Scientist: The target is large ribosomal subunit protein uL18 from Treponema denticola.

Target sequence: MDKKRNDKDRKRFKRKMHIRKSIFGTAERPRMTVFRSNKRISVQVIDDVEGKTLAAVSTMEEALRSLKVNVESGAKVGEEIGKRLKEKNIDTVVFDRNGYLYHGVVKAVADGARKTGIKF

Starting minibinder: SKEERKELKKRIQEYIDIANKIDAVITILYHKYKKAKKSNKKIIKRLEKYLEIVFGIQQFLYGLLDKLD

Predicted structure:
């Protein structure tokens, strides 16, 4: 009787679970995961062992609110999270595309972080 | 008011942080049971269901942030 209405979300969850089978963050190599909505981009860097977010960036932040959901803005978000990671002496992450396809905005976030010297 | 909306966004972000912690704890358990030599398929399926519930909560919370934007 109770059926899922959002087939798109269910499919993304299935892909997210498939990714999670092989991706796991630690303090030394935390998991950088991307979330996007129609209006915003968010990135979190998570230590899965301790259950802690070590760094985050969101275009909800006042300084970043002018950014849109596009490749150029994704690159800037990636640069910002890369800077915050370096401030915390984190230079290596495992990238979690979070069930999204690895292109466009999601790829741009990864590339922006790489530009700051973050290794994947 | 603008101040009340800003405070509500902050609270929602705190709830997102909690949901992410729960996601991480369940992820640790999920990997532990997946690595077990004799895996318990019932427990693994239950943990996957818990991750799906947390995913729904995360989607809802991010949706609220967009709405308040």
């Amino acid at each position: 009787m109770d059926k899922k209405r959002n087939d798109k979300d269910r499919k993304r969850f299935k892909r997210k679970m498939h990714i999670r089978k092989s991706i796991f963050g630690t303090a030394e190599r935390p998991r950088m995961t991307v979330f996007r909505s129609n209006k915003r981009i968010s990135v979190q860097v998570i230590d899965d062992v301790e259950g802690k977010t070590l760094a985050a960036v969101s275009t909800m932040e006042e300084a970043l609110r002018s950014l849109k959901v596009n490749v150029e803005s994704g690159a800037k978000v990636g640069e910002e999270i890369g800077k915050r990671l370096k401030e915390k002496n984190i230079d290596t992450v495992v990238f979690d595309r979070n069930g999204y396809l690895y292109h466009g905005v999601v790829k741009a976030v990864a590339d922006g972080a790489r530009k700051t010297g973050i290794k994947f | 008011s603008k101040e009340e909306r800003k405070e509500l966004k902050k609270r929602i972000q705190e709830y997102i942080d909690i949901a992410n912690k729960i996601d991480a704890v369940i992820t640790i358990l999920y990997h532990k049971y997946k690595k077990a030599k004799k895996s318990n398929k019932k427990i693994i399926k239950r943990l996957e269901k818990y991750l799906e519930i947390v995913f729904g909560i995360q989607q809802f919370l991010y949706g609220l942030l967009d709405k308040l934007d």

All structures and binding effects here are computed predictions that experiments would have to confirm.

The first step pairs F55L and Q59K in the binder's second helix. F55 rests against target D9, R12, F13 and K16, while Q59 hydrogen-bonds to R12. How does the variant compare with the starting design?

Colleague: Its predicted affinity falls short, so the start remains the parent sequence. No reliable binding arrangement emerges. Lysine may be repelled by target R12, but the two mutations cannot be separated.

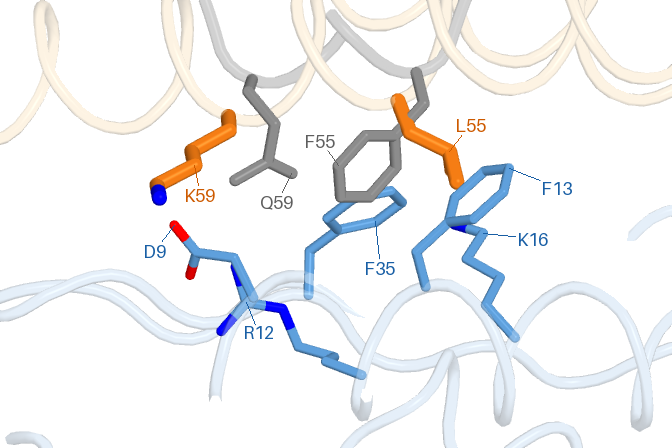
F55L and Q59K near target R12, F13 and K16, with old side chains gray, new ones orange and target residues blue. These views use one predicted model apiece and draw its polar contacts as dashes; only those that persist from model to model count as bonds in the text.

Scientist: True or false: with F55Y alone, adding a hydroxyl to that same ring, the binder holds the target less well.

Colleague: True, as predicted, and its placement is uncertain. The hydroxyl may be costly to bury there.

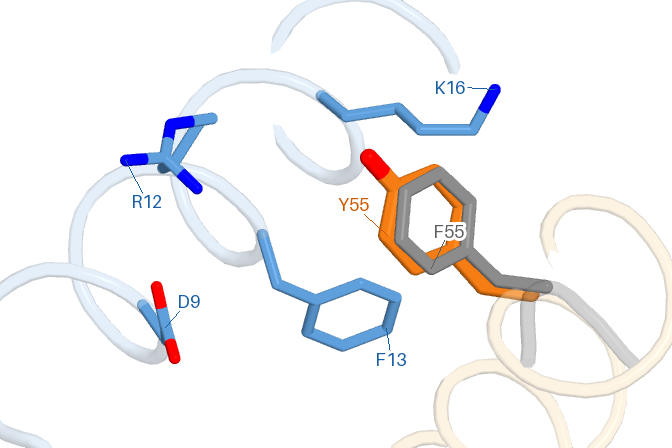
F55Y beside target D9, R12, F13 and K16.

Scientist: Binder D66, late in the second helix, hydrogen-bonds to target S37 and touches target K39. Does D66S weaken binding?

Colleague: Yes, the prediction is weaker, with no dependable fit. Serine is shorter and uncharged, so it probably serves this basic loop less well.

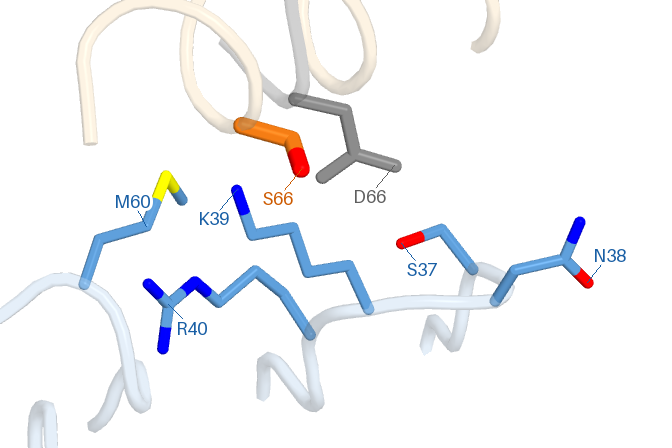
D66S near target S37, K39 and R40.

Scientist: D23, in the binder's first helix, forms salt bridges with target K16 and R20. Binder L51, in the second, contacts target F13 and M17. How does D23L with L51M compare?

Colleague: It is expected to bind less well, and its position is unresolved. Leucine cannot form those salt bridges, though methionine could share the blame.

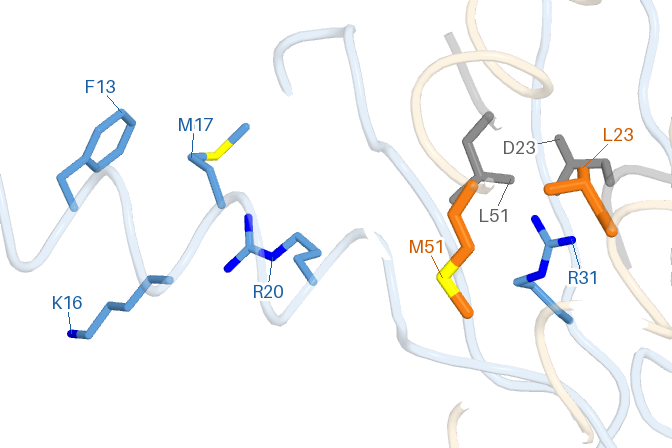
D23L and L51M with target F13, K16, M17 and R20.

Scientist: True or false: F55E, putting an acid where the ring meets target R12, F13 and K16, lowers affinity.

Colleague: True in the model, which finds no convincing arrangement. Despite the positive neighbors, this spot seems to need a nonpolar side chain.

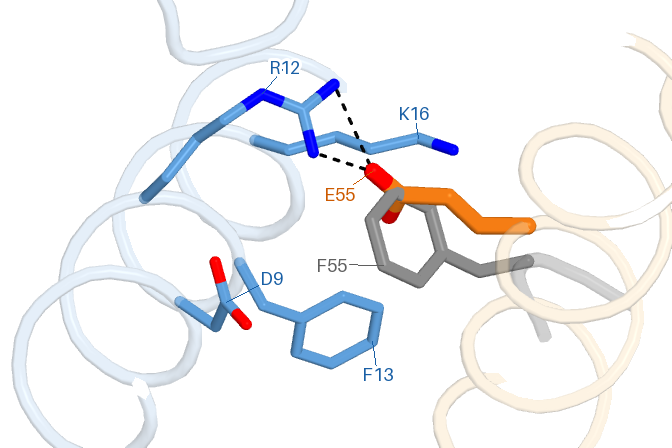
F55E among target D9, R12, F13 and K16.

Scientist: Binder S39 lies in a loop without lasting target contact, and F55 still faces target F13 and its neighbors. Does S39K with F55L weaken binding?

Colleague: No, it strengthens predicted binding, and this becomes the parent sequence. The new lysine makes no lasting contact, while L55 lies against target F13, M17 and R20. The binder shifts: its E48 gains a salt bridge to target K21, and its D23 loses the one to K16. Leucine may suit this new seating, but it also appeared in the unsuccessful first step, and neither mutation is tested alone.

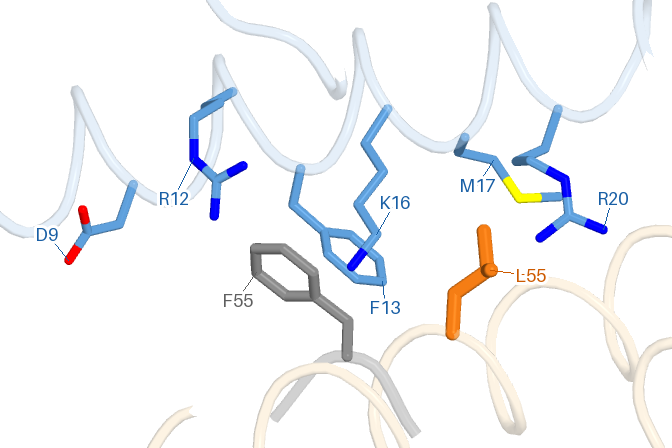
F55L with target F13, K16, M17 and R20.

Scientist: Binder L51 now sits against target M17 and R20. How does L51N compare with the new parent sequence?

Colleague: It falls far short in predicted affinity, with no trustworthy placement. Polar asparagine is probably a poor partner for methionine and the hydrocarbon stretch of arginine.

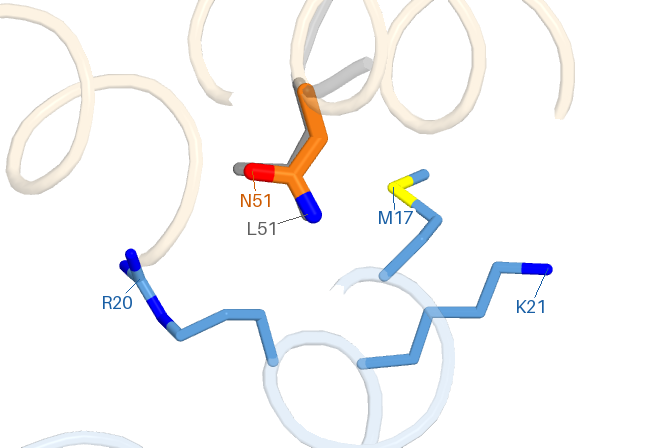
L51N laid onto the earlier design's pose, near target M17, R20 and K21.

Scientist: The binder's terminal D69 forms salt bridges with target K39, R40 and R65, and touches M60. True or false: D69E reduces binding.

Colleague: True, according to the prediction, and the fit becomes uncertain. The charge is unchanged, so the extra carbon may misplace the acid.

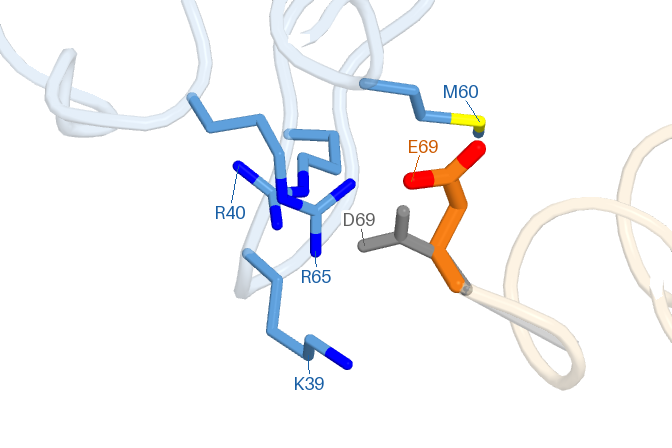
D69E overlaid on the earlier design's pose, with target K39, R40, M60 and R65.

Scientist: Y62, in the binder's second helix, now only grazes target Q44. Does Y62W weaken binding?

Colleague: No, predicted binding is much stronger, and the mutation joins the parent sequence. W62 covers F35, S42 and Q44 on the target's strands, and binder L65 regains contact with target M60. The broader double ring probably fills space that tyrosine left open.

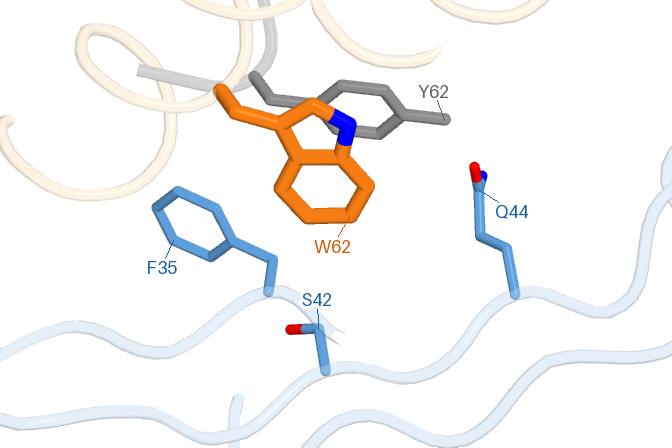
Y62W against target F35, S42 and Q44.

Scientist: Y30, in the binder's first helix, leans on target K21. How does Y30W compare?

Colleague: Its modelled affinity is lower. W30 still touches only K21, while binder H31 loses target S22 and binder L51 loses target R20. The added bulk seems to disturb its neighbors without finding a new partner.

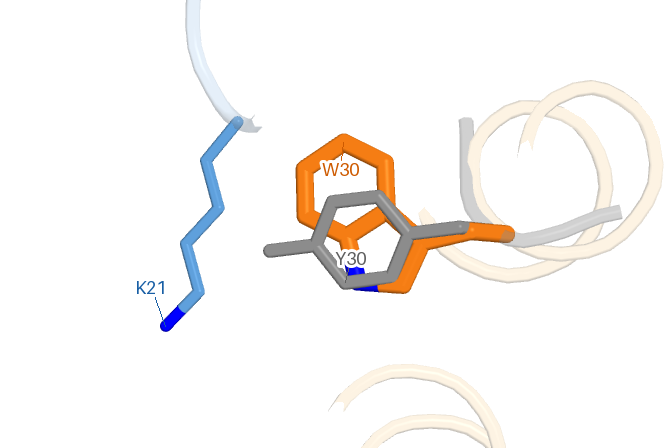
Y30W beside target K21.

Scientist: In the second helix, binder G56 brushes target F13, and D66 hydrogen-bonds to target S37 and, through backbone, target K39. True or false: G56M with D66L binds less well.

Colleague: True, as computed. M56 reaches target F13 and L66 meets F35, R40 and M60, but both hydrogen bonds at position 66 disappear. The added nonpolar contact may not repay that loss. This fits D66S, although G56M could also contribute.

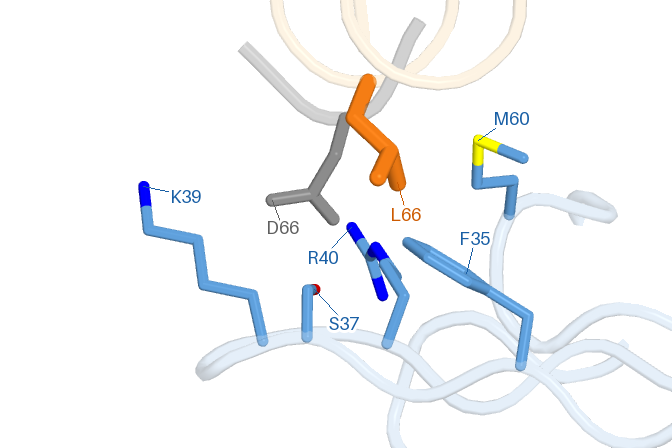
D66L near target F35, S37, K39, R40 and M60.

Scientist: L8, early in the binder's first helix, has no persistent target contact. Does L8I weaken binding?

Colleague: No, predicted binding looks about the same, and the parent sequence keeps leucine. Isoleucine also stays clear of the target, so a similar side chain presumably changes little.

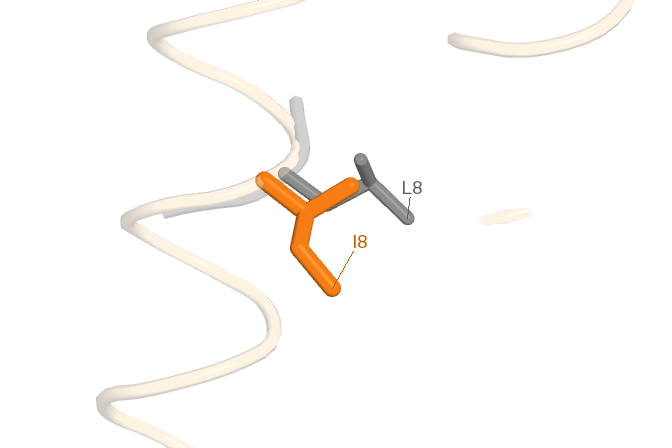
L8I, with no target residue close enough to draw.

Scientist: T27, in the binder's first helix, hydrogen-bonds to target R20 and touches F24. Binder L51 contacts target M17 and R20. How does T27W with L51M compare?

Colleague: It is predicted to bind far less well. W27 lies against target R20 and K21 without the hydrogen bond, M51 keeps only M17, and binder L55 also loses R20. Disrupted contacts around that arginine are a plausible cause, with either mutation possibly responsible.

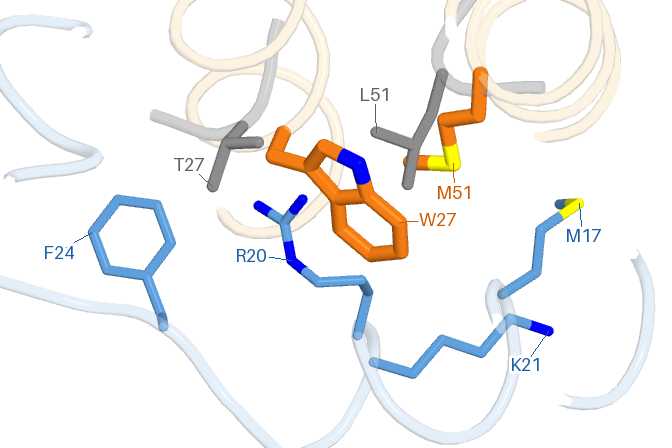
T27W and L51M with target M17, R20, K21 and F24.

Scientist: Binder H31, in the first helix, touches target S22 and F24, while binder K67, in the second, skims target K39. True or false: H31E with K67G lowers affinity.

Colleague: True, and the predicted drop is large. E31 retains only F24, and G67 has no lasting contact. An acid may suit that aromatic neighbor poorly, and glycine may loosen the helix. Their shares are unknown.

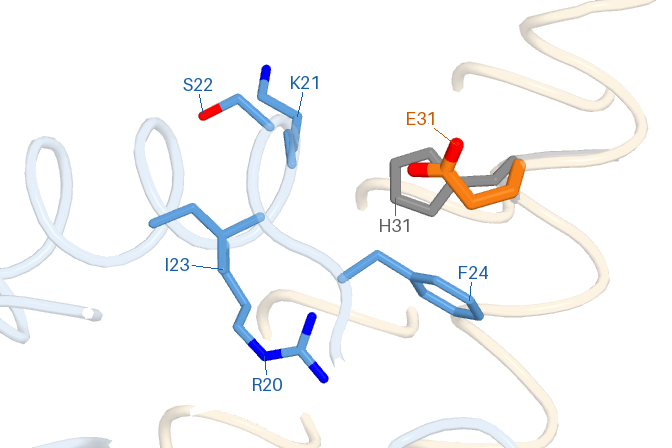
H31E near target S22 and F24.

Scientist: Binder L55 nestles among target F13, K16, M17 and R20. Does L55Y weaken binding?

Colleague: Yes, greatly, in the prediction. Y55 hydrogen-bonds to target R12 and keeps F13 and K16, but loses M17 and R20. Tyrosine has now trailed both phenylalanine and leucine here, suggesting a preference for a wholly nonpolar side chain.

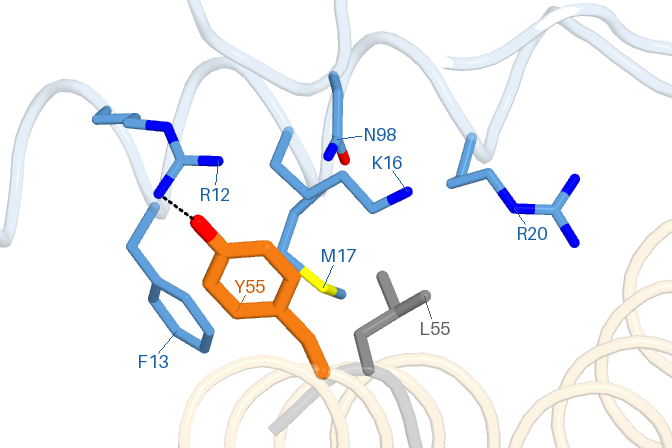
L55Y with target R12, F13, K16, M17 and R20.

Scientist: K9, in the binder's first helix, sits near the similarly charged R65 of the target. How does K9I compare?

Colleague: It outperforms the parent sequence in predicted affinity and is kept. I9 makes no lasting target contact, so relief of repulsion is the likely reason. Elsewhere, binder N20 gains a hydrogen bond to target Q44, while binder Q59 loses its bond to target R12.

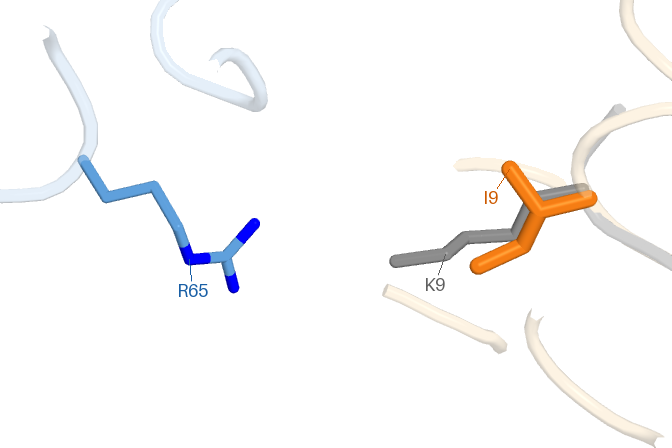
K9I near target R65.

Scientist: Which design is best overall?

Colleague: The one carrying K9I, S39K, F55L and Y62W. It is predicted to bind far better than the start, with a confidently modelled interface.

Final sequence: SKEERKELIKRIQEYIDIANKIDAVITILYHKYKKAKKKNKKIIKRLEKYLEIVLGIQQFLWGLLDKLD

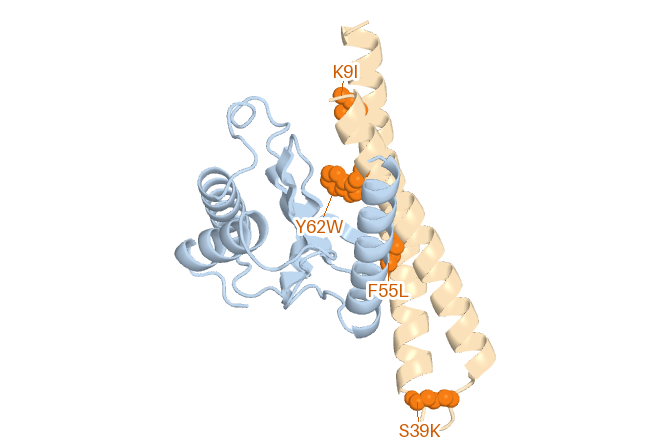
The final complex, with the target pale blue, the binder pale orange and side chains that differ from the start as orange spheres.

Scientist: What does this target want from a binder?

Colleague: The predictions favor nonpolar contact in two places. Leucines at binder positions 51 and 55 cover the target helix around F13, M17 and R20, and tryptophan at 62 spans target F35, S42 and Q44.

Acids complement the target's basic residues: binder D23 pairs with R20, E48 with K21, and D69 with R40 and R65, while D66 hydrogen-bonds to S37. Aspartate is preferred over the alternatives tried at 66 and 69. Binder T27 bonds to target R20 and H31 touches S22 and F24, though the case for keeping D23, T27 and H31 rests on paired mutations.

The predictions argue against asparagine at 51, tyrosine or glutamate at 55, tryptophan at 30, and a positive charge at 9, near target R65.